# Side-chain replacements in a minibinder against an NAD-dependent epimerase/dehydratase

The target was an NAD-dependent epimerase/dehydratase family protein from Oscillatoriales, possibly a single domain of it.

Target sequence: MKAFVTGANGFTGSNLVKAIQQQGYLVKGLVRKSSNLSRLANCDLELVYADLTNRQVLQEGMADVDTVDLLQK

Starting binder: MIKELIEEMLKVLLEYKVDDEDGFYESSEEIKKEILDYAKKNGFSHVIINEYSDNGIHVTEYENGKEVFSRFIQ

All structures and binding outcomes described here were computed, and none was measured.

## Round 1: N50S

Introduced into the binder, N50S left the predicted affinity about the same, and the starting design stayed. Asn50, on the binder's first strand, had hydrogen-bonded to target Asp69 and rested against Leu71. Serine did neither but kept the backbone pairing with target Leu70 and Gln72, suggesting that the main chain mattered more here.

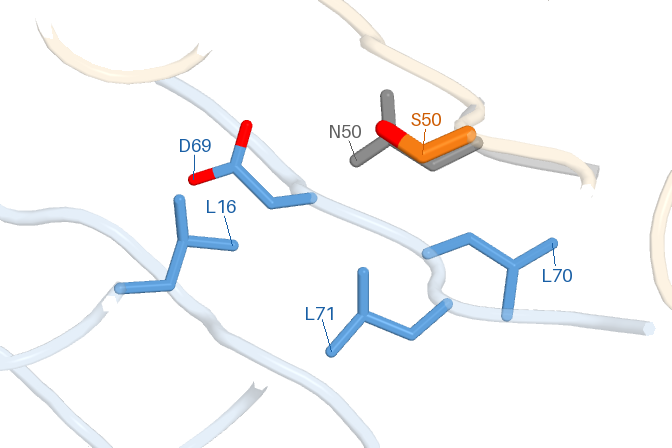
N50S near target Asp69, Leu70 and Leu71, with the old side chain gray, the new one orange and target residues blue. Only one of the repeated predictions is pictured each time, with dashes for its possible hydrogen bonds; the discussion ignores those that don't recur across predictions.

## Round 2: E21D+E26M

Our model estimated that E21D+E26M diminished binding. In the binder's loop, Glu21 had formed a salt bridge with target Lys73, which Glu26 only grazed. Shortening one acid and removing the other may have weakened that attraction, but the variant could not be placed reliably, so its contacts offered no explanation.

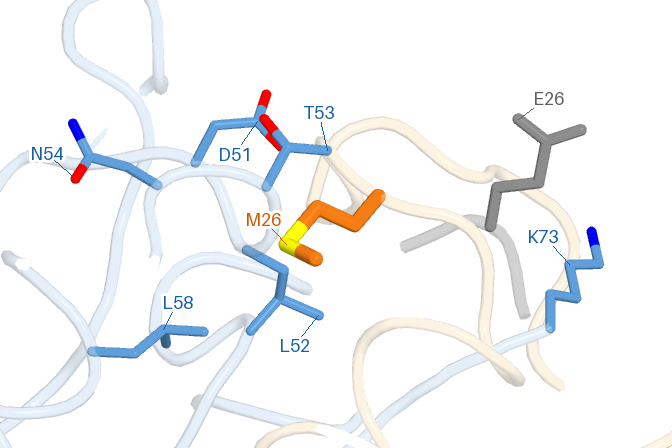
E26M, overlaid on the earlier pose, with target Asp51, Thr53 and Lys73.

## Round 3: D22H+F44M

The D22H+F44M variant's modelled affinity seemed to match that of the starting design. Binder His22 gave up a hydrogen bond to target Asn9 and just brushed Gly10. Binder Met44 retained the phenylalanine's contacts with target Met62, Val65 and Asp66, though not Val68. Neither original side chain looked essential, but both were retained.

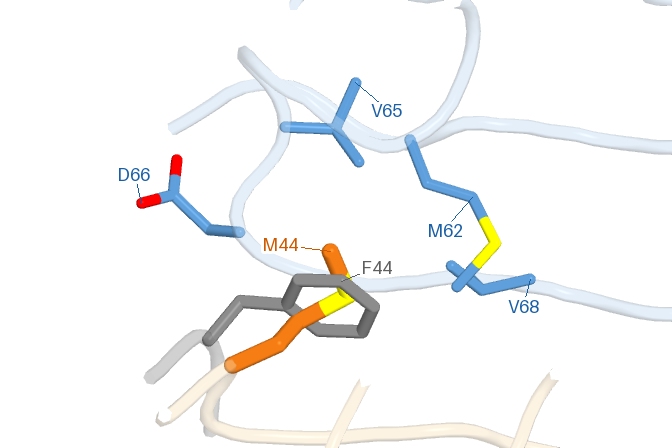
F44M beside target Met62, Val65, Asp66 and Val68.

## Round 4: S27F

S27F gave a greatly improved predicted affinity and was carried forward. Ser27, in the binder's loop, had only hydrogen-bonded to target Gln72. The phenyl ring still met Gln72 and also reached target Thr6, Thr53, Leu58 and Leu70. Covering these leucines and threonines probably buried enough nonpolar surface to outweigh the lost bond easily.

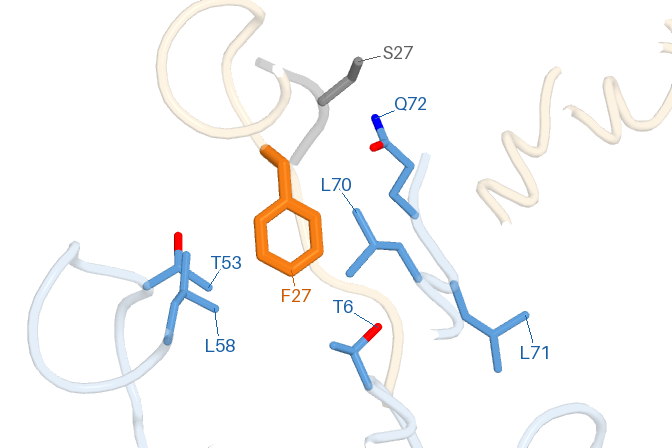
S27F among target Thr6, Thr53, Leu58, Leu70 and Gln72, with the old binder overlaid on the new pose.

## Round 5: Y25Q

The calculation indicated that Y25Q weakened binding relative to the S27F design. Binder Tyr25 had lain against target Gly7, Leu30, Arg32 and Thr53, bonded to the backbone of Val31, Arg32 and Ala50, and paired its main chain with Leu71 and Lys73. Glutamine settled against target Arg32, Asp51 and Leu52 without that pairing. The rigid ring may have helped hold the loop in place.

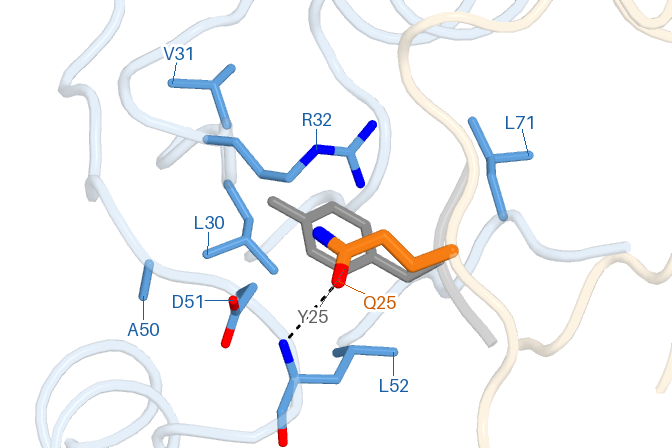
Y25Q with target Leu30, Val31, Arg32, Asp51 and Leu52.

## Round 6: E8F+G23E

Compared with the best design so far, E8F+G23E had a lower computed affinity. Binder Phe8 added target Ala19 to its contact with Gln23, and binder Glu23 gained a hydrogen bond to target Asn9 and a salt bridge with Arg32. However, binder Tyr25 lost its bonds to the backbone of target Arg32 and Ala50. The loop may have needed glycine's flexibility, although neither replacement was tested alone.

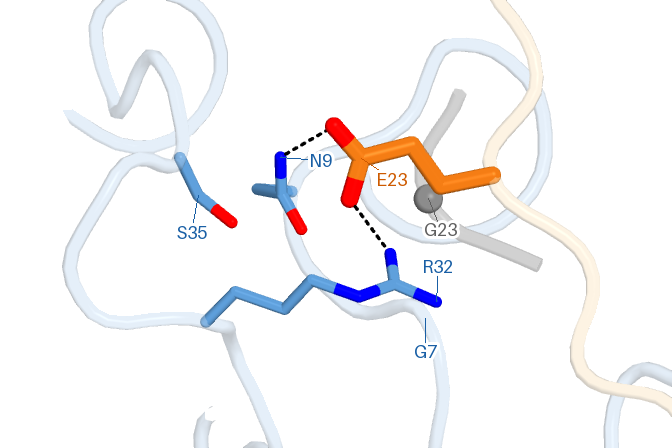
G23E near target Gly7, Asn9 and Arg32.

## Round 7: K32Y

Placed in the binder's second helix, K32Y severely compromised the predicted affinity. Lysine had scarcely reached target Leu70 and Gln72, whereas tyrosine pressed against both and hydrogen-bonded to Gln72. Elsewhere, binder His46 lost its backbone bond to target Asp66, and binder Ile48 left target Asp69. The ring may have wedged against the target strand and disturbed its pairing.

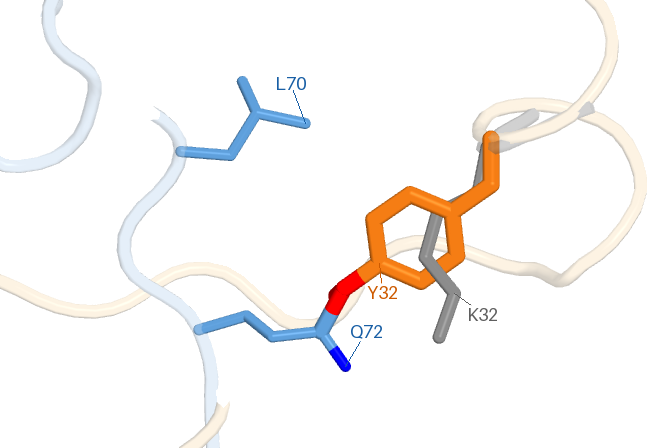
K32Y beside target Leu70 and Gln72.

## Round 8: V12I+Y16W

Our model estimated that V12I+Y16W reduced binding. Binder Ile12 touched target Asn15 and Leu16 just as valine had. Binder Trp16 kept only target Phe11, losing the tyrosine's contacts with Thr12 and Asn15. This hinted at a poorly fitting indole, without clearing the isoleucine.

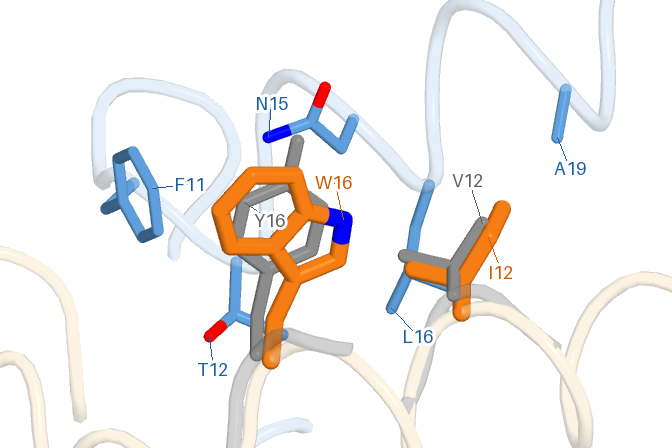
V12I+Y16W with target Phe11, Thr12, Asn15 and Leu16.

## Round 9: M9F

The M9F variant's predicted affinity fell below that of the best design so far. In the binder's first helix, Met9 had leaned on target Leu16, and phenylalanine extended this to Asn15 and Ala19. Its helical neighbours Leu5, Glu8 and Val12 lost target Tyr25, Gln23 and Asn15, respectively. A flexible methionine probably fitted where a stiff ring forced the helix to readjust.

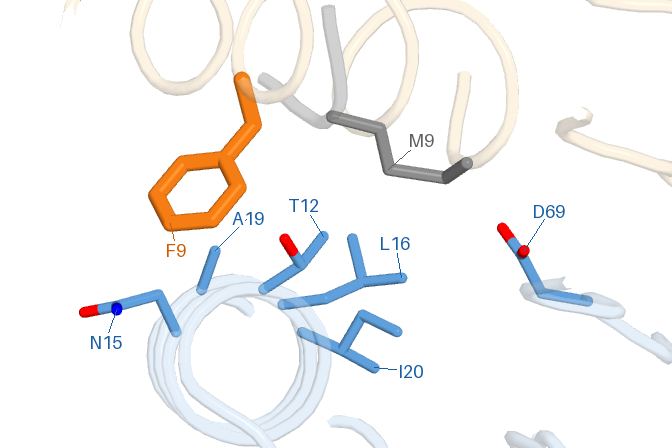
M9F facing target Asn15, Leu16 and Ala19.

## Round 10: M1L+E8Y

Together, M1L+E8Y gave a much poorer modelled affinity. Binder Met1 had skimmed target Tyr25 and binder Glu8 had rested on target Gln23, but neither new residue held a lasting contact. The binder shifted, and its Val12 came away from target Asn15 and Leu16. Again an aromatic at position 8 accompanied a loss, though the local contacts did not explain the movement.

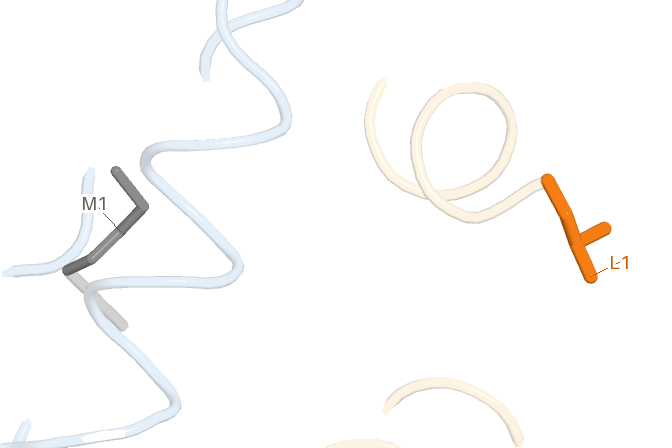
M1L, with the old binder overlaid on the new pose and no target residue near enough to draw.

## Round 11: F44I

By our model's estimate, F44I boosted binding, and it joined S27F in the best design so far. Sitting just before the binder's first strand, isoleucine kept target Met62, Val65 and Asp66 and exchanged Val68 for Thr67. Binder Ser45 gained a hydrogen bond to the backbone of target Asp66. A β-branched residue may have suited this entry into the strand better than phenylalanine or the methionine tried earlier.

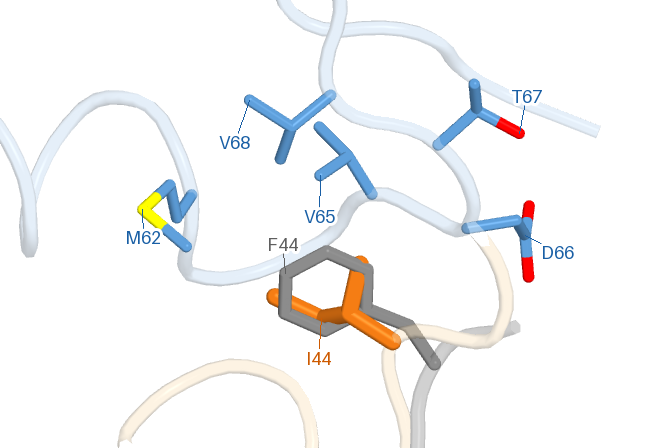
F44I against target Met62, Val65, Asp66, Thr67 and Val68.

## Round 12: L13D+F24H

Against the S27F+F44I design, the computed affinity of L13D+F24H appeared lower. Binder Asp13 hydrogen-bonded to target Thr12, which leucine had hardly touched. Binder His24 kept target Leu71 and Lys73 but lost Gln72, and the first helix's contacts rearranged. Both replacements put polar groups in place of hydrophobic ones, so either could have carried a desolvation cost.

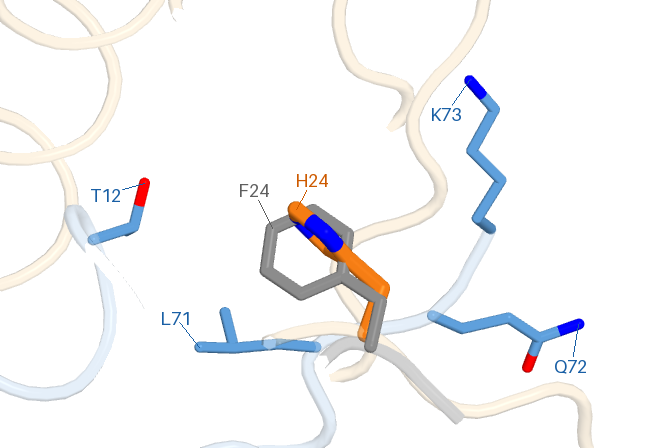
F24H near target Thr12, Leu71, Gln72 and Lys73.

## Round 13: E21N

With E21N, predicted affinity was essentially conserved, and the replacement was not kept. By now binder Glu21 had no stable partner on the target, so removing its charge probably cost little. Asparagine lay against target Lys73 without evident benefit.

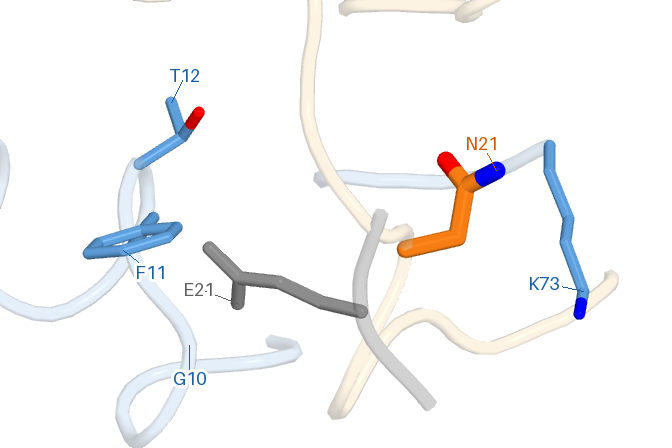
E21N with target Gly10, Phe11, Thr12 and Lys73.

## Round 14: L14K+E34A

Our model found little change in binding with L14K+E34A, so the best design so far stood. Neither residue at binder position 14 engaged the target. Binder Ala34 still touched target Arg55 but lacked the glutamate's salt bridge, which suggested that this ion pair contributed little, as is common where water competes for the charges.

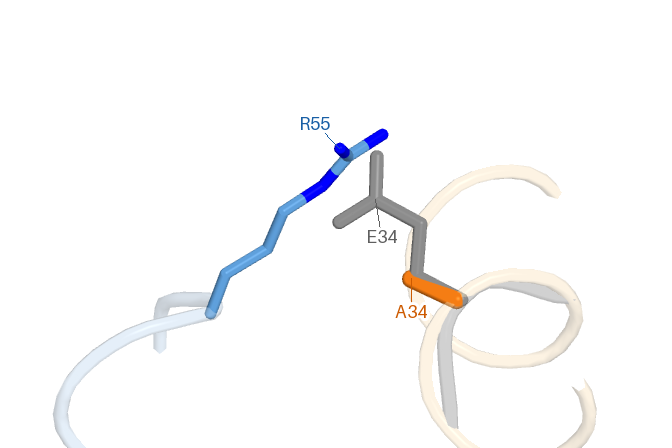
E34A opposite target Arg55.

## Round 15: F27S+I48Y

The F27S+I48Y variant's expected affinity was lower than that of the best design so far. Serine at binder position 27 kept target Gln72 but abandoned Thr6, Thr53, Leu58 and Leu70. Binder Tyr48 preserved the strand pairing and added contacts with target Thr67 and Asp69. Given round 4, losing the phenyl ring was the likelier cause, though the tyrosine's own effect remained unknown.

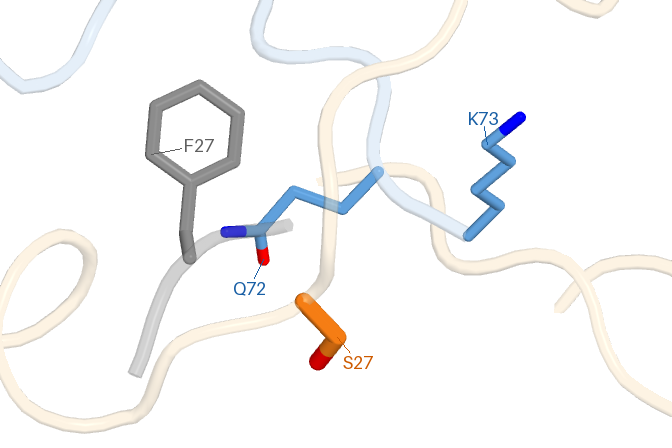
F27S near target Gln72 and Lys73, with the old binder overlaid on the new pose.

## Round 16: E26P+S45A

Introduced together, E26P+S45A improved the predicted affinity, and both were carried forward. Binder Pro26 lay against target Lys73 as glutamate had, while binder Ala45 kept the main-chain bond to target Asp66 and lost the hydroxyl's. Binder Asp19 gained a salt bridge with target Lys73, and binder Tyr25 paired with the backbone of target Leu71. Proline may have stiffened the loop in a useful shape, but the credit belonged to the pair.

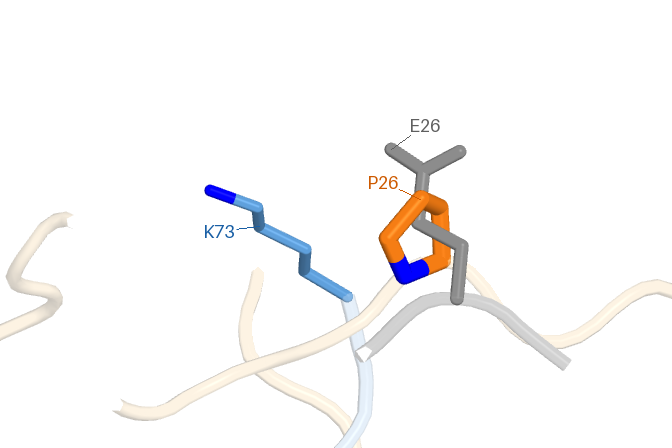
E26P beside target Lys73.

## Round 17: V18Q+I48K

Our model estimated that V18Q+I48K sharply diminished binding. Binder Val18 had covered target Phe11 and made a backbone bond to Thr12, whereas glutamine only grazed Thr12. Binder Lys48 maintained the strand pairing and formed a salt bridge with target Asp69. That bridge apparently could not compensate for losing hydrophobic, β-branched residues, although the two effects were not separated.

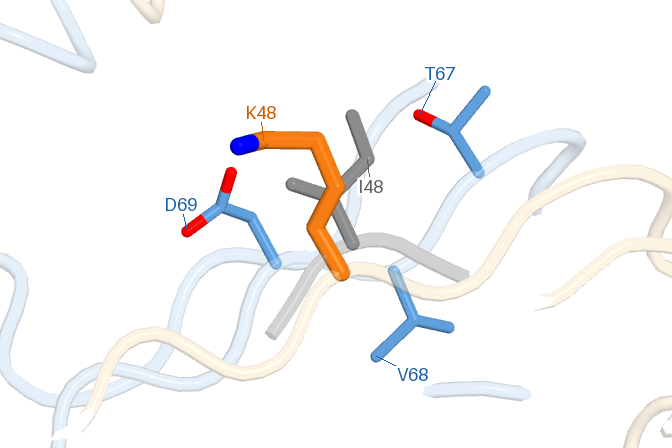
I48K alongside target Thr67, Val68 and Asp69.

## The final design and what the target wants

The best design overall was S27F+F44I+E26P+S45A from round 16. It was predicted to bind far better than the start, with a confidently modelled interface.

Final binder: MIKELIEEMLKVLLEYKVDDEDGFYPFSEEIKKEILDYAKKNGIAHVIINEYSDNGIHVTEYENGKEVFSRFIQ

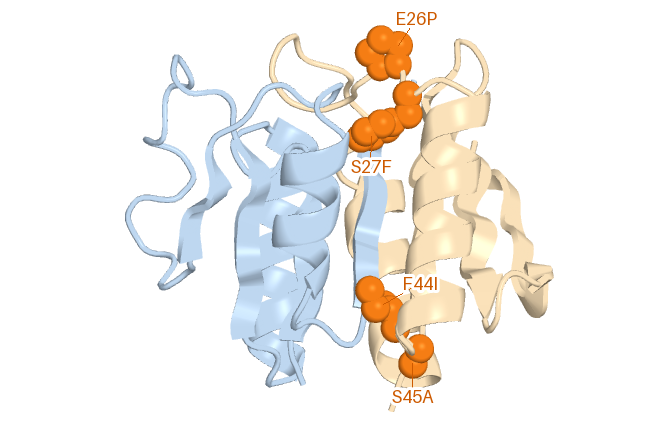
The whole final complex, with the target pale blue, the binder pale orange and side chains that differ from the start as orange spheres.

The predictions favor a binder whose residues 45 to 52 pair, backbone to backbone, with target Asp66 through Gln72, with isoleucine at binder position 44 leading in. The clearest side-chain preference is for phenylalanine at binder position 27, against target Thr6, Leu58 and Leu70. The same loop does best with Tyr25 and, on evidence from paired replacements only, Gly23, Phe24 and Pro26, the last together with Ala45. Facing target Phe11 through Gln23, the predictions favor keeping the binder's flexible Met9 and its largely nonpolar companions Leu5, Val12, Leu13, Tyr16 and Val18.

They disfavor aromatic rings at binder positions 9 and 32, and possibly 8, as well as polar substitutes for the hydrophobic contact residues. New salt bridges and hydrogen bonds did not reliably raise predicted affinity, so the predictions put nonpolar packing and undisturbed strand pairing first.